Mutational analysis of a minibinder against bacterial TsaE

A phenylalanine in a loop of the bacterial tRNA threonylcarbamoyladenosine biosynthesis protein TsaE marked one end of the site studied here. The site continued along the adjoining strand and across to a short helix bearing an aspartate. All structures and binding outcomes were computed, and none was checked by experiment.

Target sequence: MKKVSNSVTSTLKIGRIISRHLQPGDIILLYGALGAGKTVLAKGIAQGLGISKDKVISPTFVLLRVHKGKHPLHHFDFYRLKAPHDILALGYEEYFYSEGITLIEWPERLKFLLPKEFLKIKLSAKAANSRVLEFIARGPAYKRLLGKFNEDLRD

Starting minibinder, 93 residues: VDKKALKKAVDEMLNSPLGERVIMPLPKGSATFFKAEEDPEKIRAVLAIKSPLTDDPNSGEFEIRQSYVTYSKSASLDEVAKLFEDAYNEMEN

Modelled complex:
């Protein structure tokens, strides 16, 4: 499924719509280049969970932020991750496979640690303020989730 | 950085087999040492610290910051200590 967003406001709104159907344990993978809008989409998802978008940031050296909203939100950013083994001491599985919502920026850095089932959202630039969001589901629960998003994101 | 704890961890890593990990405490976290897979003469350490996001330590809202040090097995303790201090200070601030 593909959607076009023509503004930061539209990307935030898509994030809020996505949040309506998220369940504890859901894993969302955010793919795209620097400046593609991954953190903007994460802010929108957080907003829909009752978390201030201003708390959803990805400063240098921050690997994980845990927020409390309608559900716990585990926001990872692996941009600076050097090797997958670097997160083993963190106990990352406690967050990926727990009762919170997990958002992962730069999931390609995980390589063999990547979850087997997930919702993938790939953001790519179409124009200066325009993005294409491609939604890909892996696993039966995420295919059902994507069907609900497709209904809500119509039009 | 506690140089006594650092010396202990550095010495332990010299005698550790490949795949073994050594853990050193840090203020607010820990450093995990392991042999670099890409270079047998190098040791990598992952520094991780945990900080609350609110004034209430029981809120359950926190962040994990992570930084890295790579050093040669032949590096002096003073060289390694400086790398750790720089990485910790950048991560803390």
């Amino acid at each position: 499924m593909k959607k076009v967003s023509n503004s930061v406001t539209s990307t935030l709104k898509i994030g809020r719509i996505i949040s309506r159907h998220l369940q504890p344990g859901d894993i969302i993978l955010l793919y795209g280049a620097l400046g593609a809008g991954k953190t903007v989409l994460a802010k929108g998802i957080a907003q829909g969970l009752g978390i201030s978008k201003d708390k959803v940031i990805s400063p240098t050296f921050v690997l994980l932020r845990v927020h409390k909203g309608k559900h716990p939100l585990h926001h990872f950013d692996f941009y600076r991750l050097k090797a997958p083994h670097d997160i083993l001491a963190l106990g990352y599985e406690e967050y990926f496979y727990s009762e919170g919502i997990t958002l992962i920026e730069w999931p390609e850095r995980l390589k063999f640690l990547l979850p087997k089932e997930f919702l993938k959202i790939k953001l790519s630039a179409k124009a200066a303020n325009s993005r294409v969001l491609e939604f890909i589901a892996r696993g039966p629960a995420y295919k059902r989730l994507l069907g609900k998003f497709n209904e809500d994101l119509r039009d | 950085v506690d140089k006594k704890a650092l010396k202990k961890a550095v010495d332990e890593m010299l005698n550790s087999p490949l795949g073994e990990r050594v853990i050193m405490p840090l203020p607010k976290g820990s450093a995990t040492f392991f042999k670099a897979e890409e270079d047998p003469e190098k040791i990598r350490a992952v520094l991780a610290i945990k900080s609350p996001l609110t004034d209430d330590p029981n809120s359950g809202e926190f962040e994990i910051r992570q930084s890295y040090v790579t050093y040669s097995k032949s590096a002096s303790l003073d060289e390694v200590a400086k790398l750790f201090e720089d990485a910790y200070n950048e991560m803390e601030n």

In the starting model, the binder's fourth strand paired through backbone hydrogen bonds with target residues F61 to V66. Binder E61 and E63 formed salt bridges with target K55 and R65, respectively, while binder R44, V46 and Y68 lay against target K82 or D86. Each trial made one mutation in the incumbent, the best design up to that point.

In trial 1, with V46K, the binder was expected to bind less tightly. Binder V46, on the third strand, had rested against target D86. The lysine kept that contact and hydrogen-bonded to the D86 backbone, but formed no salt bridge. The contacts did not explain the decline, although losing a β-branched residue well suited to a strand may have contributed.

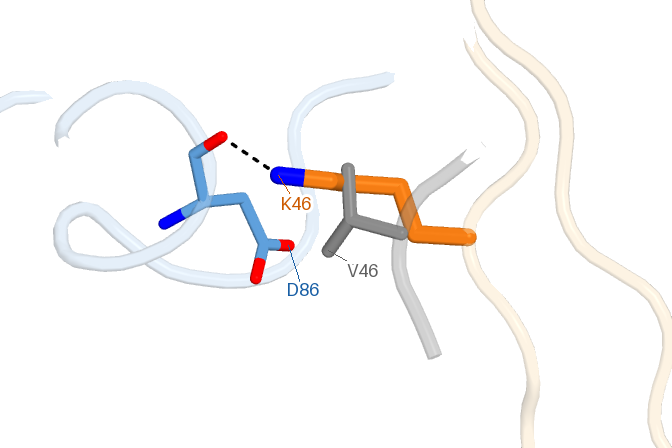
V46K beside target D86, with the old side chain in gray, the new one in orange and target residues in blue. Throughout, dashed lines are the polar contacts of just the one model drawn; the text follows the consensus of the predictions, so the two can differ.

In trial 2, the R65N variant was predicted to be a worse binder than the incumbent. Binder R65, on the fourth strand, had lain across target F61 and V62, whereas the shorter asparagine reached only V62. Target F61 also lost its backbone hydrogen bond to binder Q66 and its contact with binder E90, suggesting that a long side chain helped hold this loop in place.

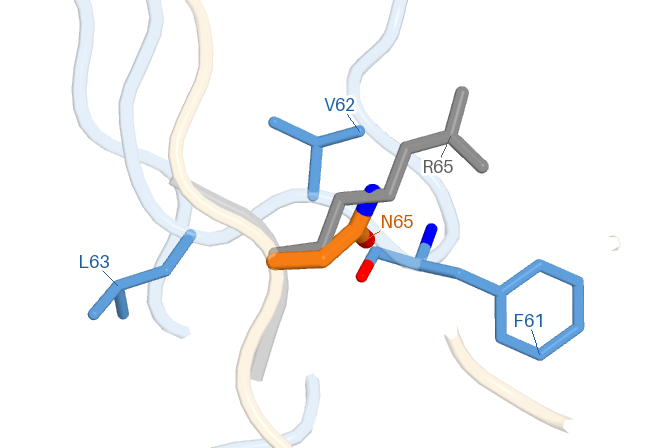
R65N with target F61, V62 and L63.

When Q66M was introduced in trial 3, predicted binding improved. Both residues at this fourth-strand position paired with the backbone of target F61 and touched target L63. Methionine gave up a hydrogen bond to the target D86 backbone but reached target L81, and binder Y68 gained hydrogen bonds to target K82 and D86. A nonpolar side chain probably suited the leucine surroundings better than an amide. The mutation was carried forward.

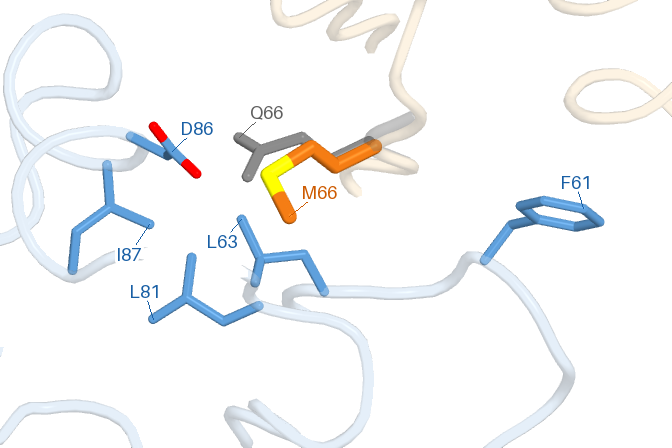
Q66M with target F61, L63, L81, D86 and I87.

With T70I, in trial 4, the binder was expected to bind about as tightly as before. Neither threonine nor isoleucine, farther along the fourth strand, made a persistent contact with the target, so the added hydrophobic surface apparently had no partner. The incumbent was retained.

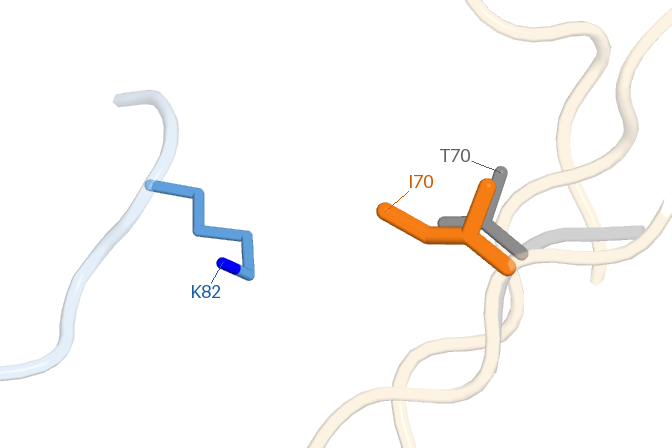
T70I with target K82.

In trial 5, the S67R variant was modelled as about as good a binder as the incumbent and was not adopted. Serine and arginine at this fourth-strand position both touched target F61, and binder F34 gained contact with target D86. The added length and charge brought no evident benefit beside the aromatic ring.

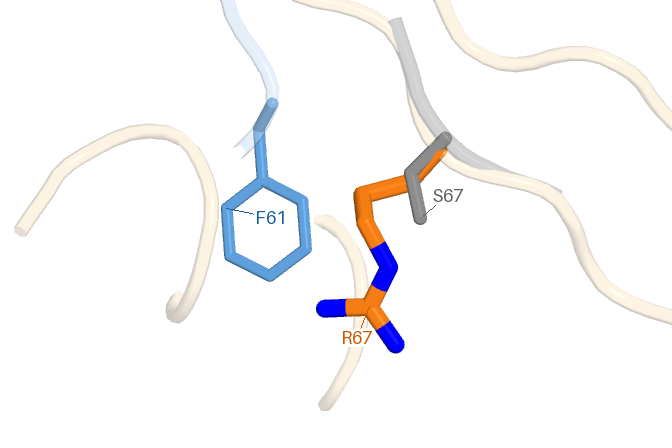
S67R with target F61.

When E63Q was introduced in trial 6, predicted binding held steady. The salt bridge from this fourth-strand glutamate to target R65 became a hydrogen bond, and the side chains stayed in contact. Binder R44 also lost a salt bridge to target D86. A neutral polar partner thus appeared sufficient for target R65, and the incumbent was unchanged.

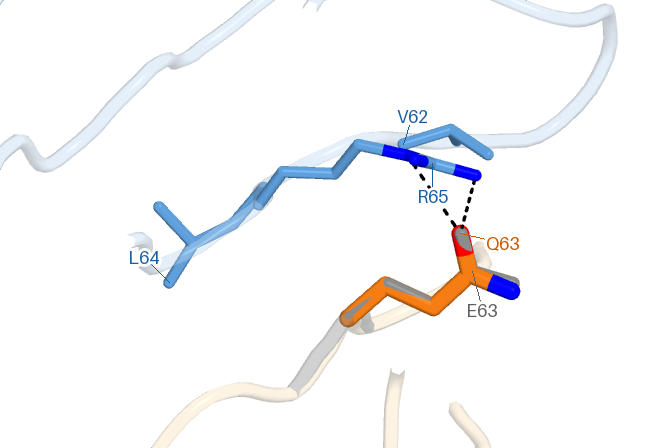
E63Q with target V62, L64 and R65.

With F34Y, in trial 7, the binder was expected to bind more tightly. Binder F34, on the second strand, had only grazed target D86. Tyrosine settled against it and formed a hydrogen bond, while binder R44 exchanged its salt bridge with D86 for contact with target K82. The added hydroxyl plausibly gave the ring a polar anchor on the target helix. This variant became the incumbent.

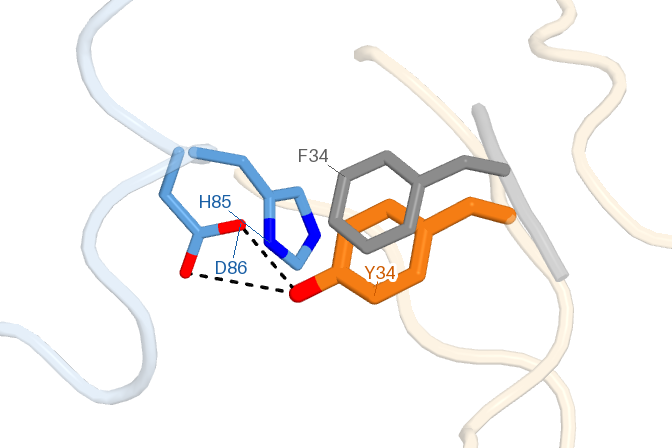
F34Y with target H85 and D86.

In trial 8, the R65K variant was predicted to match the incumbent and was not kept. Lysine preserved the contacts with target F61 and V62, and the close approach of like charges between binder R65 and target R65 disappeared. Together with the asparagine result, this suggested that reach mattered more here than the guanidinium group itself.

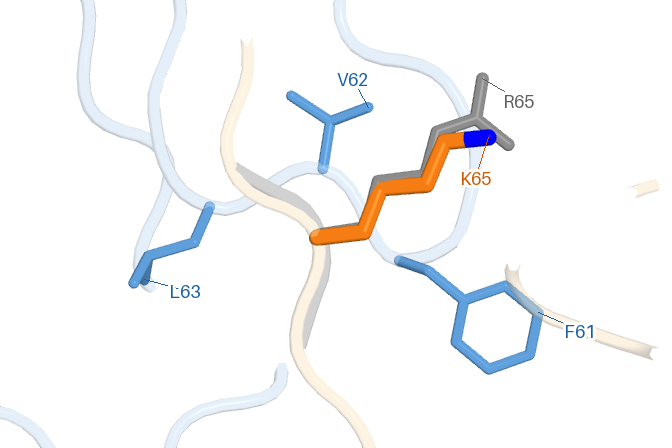
R65K with target F61, V62 and L63.

When G60W was introduced in trial 9, computed binding was essentially unchanged. Binder G60, in the loop before the fourth strand, had made only marginal contact with target V66 and K68. Tryptophan spread over both, as well as target H67 and P72. The contacts did not explain why this larger footprint brought no gain, and glycine was retained.

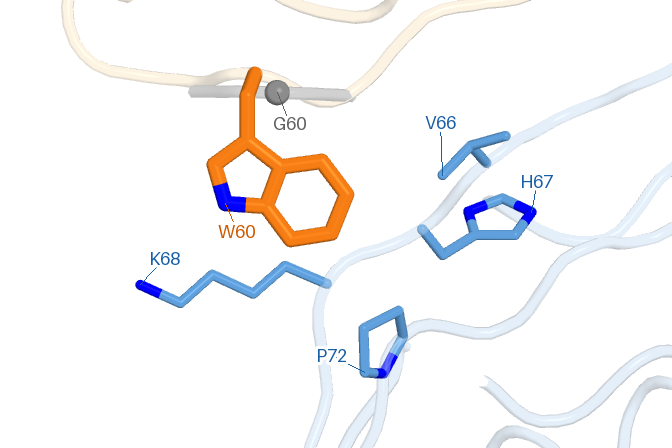
G60W with target V66, H67, K68 and P72.

With I64G, in trial 10, the binder was expected to bind far less tightly. Binder I64, in the middle of the pairing strand, had nestled against target L64 and L90. Glycine kept the backbone hydrogen bonds to target L63 and L64 but lost the side-chain packing, and binder R65 slipped away from target F61. New contacts from binder K50, F62 and E63 did not compensate. The mutation probably left a hydrophobic gap and made the strand more flexible.

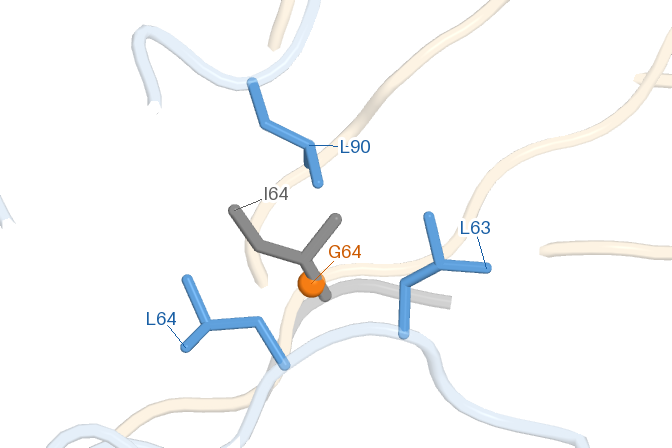
I64G with target L63, L64 and L90.

In trial 11, the S67L variant was predicted to be a better binder than the incumbent and replaced it. Leucine touched target F61, as serine had, but presumably offered the ring a better nonpolar surface than serine or charged arginine. Elsewhere, binder R21 gained a hydrogen bond to the target A89 backbone, and binder Y34 met A89 and shifted its hydrogen bond to the target D86 backbone. Binder M66 lost contact with target L81, so the gain may not have been purely local.

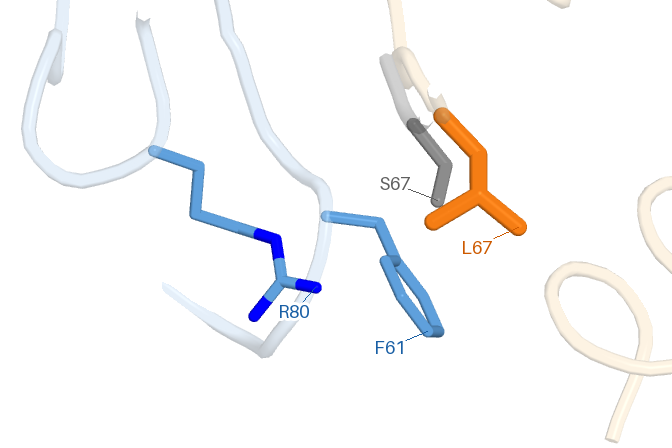
S67L with target F61 and R80.

When A48Y was introduced in trial 12, predicted binding declined. Binder A48, on the third strand, had fitted against target L90. Tyrosine lost that contact, reaching instead to target L63 and the D86 backbone. Binder R21 and Y34 both left target A89, with R21 moving to target H85 and D86 and Y34 bonding to the D86 side chain again. The ring may have been too large for the space beside the helix.

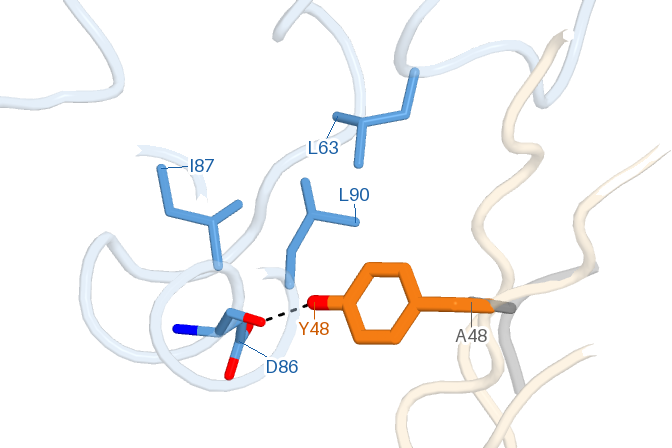
A48Y with target L63, D86, I87 and L90.

With F62M, in trial 13, the binder was expected to bind just as tightly, and the incumbent stood. At the start of the fourth strand, methionine preserved both the backbone pairing and the side-chain contact with target V66, but lost the phenylalanine's contact with target Y95. That aromatic contact therefore seemed dispensable.

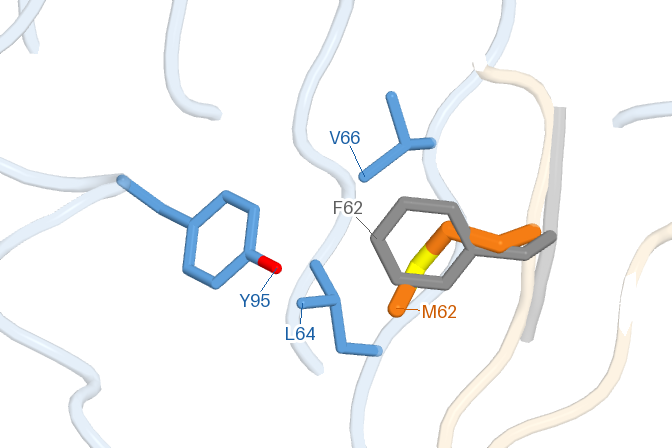
F62M with target L64, V66 and Y95.

In trial 14, the L67Y variant was modelled as roughly equal to the incumbent. Tyrosine lay against target F61 as leucine had, although binder R21 lost its hydrogen bond to target A89. Either an aliphatic or an aromatic side chain appeared able to cover the ring, and leucine was kept.

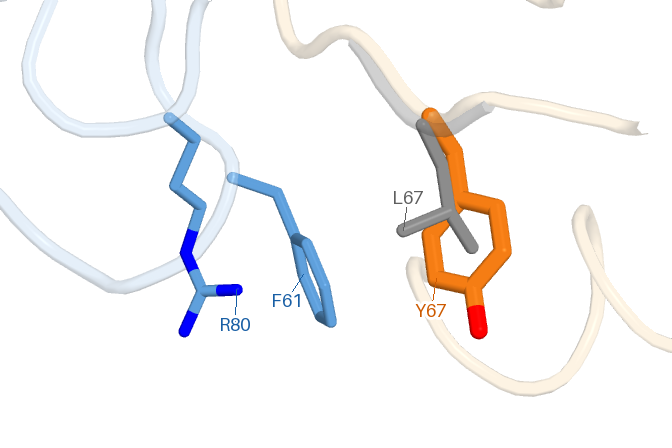
L67Y with target F61 and R80.

When Y68W was introduced in trial 15, predicted binding fell sharply. Binder Y68, on the fourth strand, had touched target K82 and D86 and hydrogen-bonded to both the K82 backbone and the D86 side chain. Tryptophan kept the D86 bond and added contacts with target R80 and L81, but lost the bond to K82. Binder R21 and Y34 shifted away from target A89 as in trial 12. The bulkier indole probably could not reproduce the bridging geometry of the tyrosine hydroxyl.

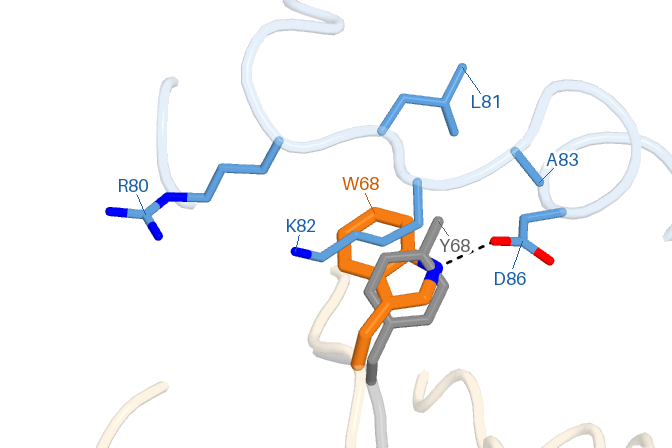
Y68W with target R80, L81, K82, A83 and D86.

With L53T, in trial 16, the binder was expected to bind less tightly. Binder L53, in a loop, had leaned on target R65, which the shorter threonine hardly reached. Leucine likely covered the aliphatic part of that arginine. Binder R21 and Y34 again withdrew from target A89, a shift whose recurrence after unrelated mutations made its contribution uncertain.

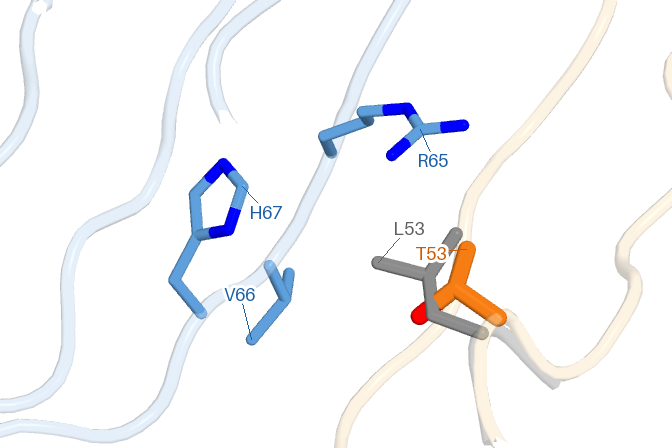
L53T with target R65, V66 and H67.

In trial 17, the E90L variant was predicted to be a much worse binder than the incumbent. Glutamate and leucine at this position on the binder's second helix both touched target F61, and the same rearrangement of binder R21 and Y34 recurred. The contacts did not account for the size of the loss, but added hydrophobicity near F61 was evidently not always favorable in the models.

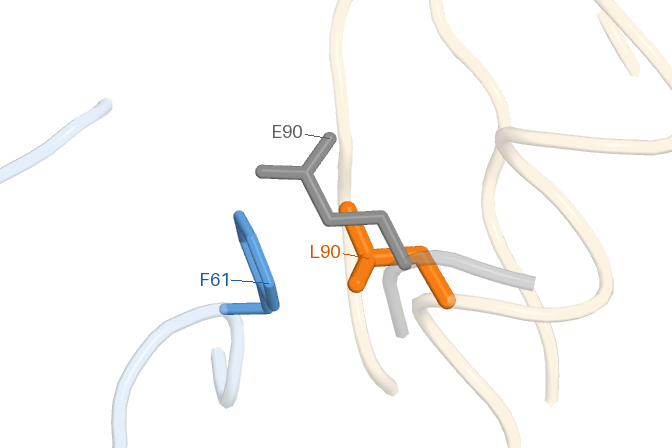
E90L with target F61.

The best design overall came from trial 11 and combined Q66M, F34Y and S67L. Its interface was modelled with confidence, and it was predicted to bind far better than the starting design.

Final sequence: VDKKALKKAVDEMLNSPLGERVIMPLPKGSATFYKAEEDPEKIRAVLAIKSPLTDDPNSGEFEIRMLYVTYSKSASLDEVAKLFEDAYNEMEN

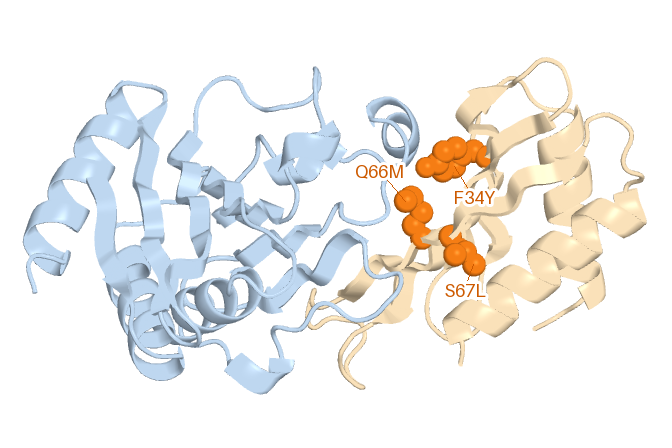
The final complex, with the target in pale blue, the binder in pale orange and the side chains that differ from the start as orange spheres.

Taken together, the predictions favored a binder strand paired with target F61 to V66 and backed by nonpolar side chains: isoleucine at binder position 64 against target L64, methionine at 66 against target L63, and phenylalanine or methionine at 62 against target V66. Target F61 was best served by a long arginine or lysine at binder position 65, leucine or tyrosine at 67, and the original glutamate at 90. Around target D86, the models preferred tyrosines at binder positions 34 and 68, with valine at 46 and a small residue at 48 beside target L90. Target R65 accepted glutamate or glutamine at binder position 63 and favored leucine at 53.

The predictions argued against removing or shortening the side chains at binder positions 53, 64 and 65, adding bulk at 48 or 68, and placing lysine at 46 or leucine at 90. Extra hydrophobic surface at binder positions 60 and 70 offered no predicted advantage.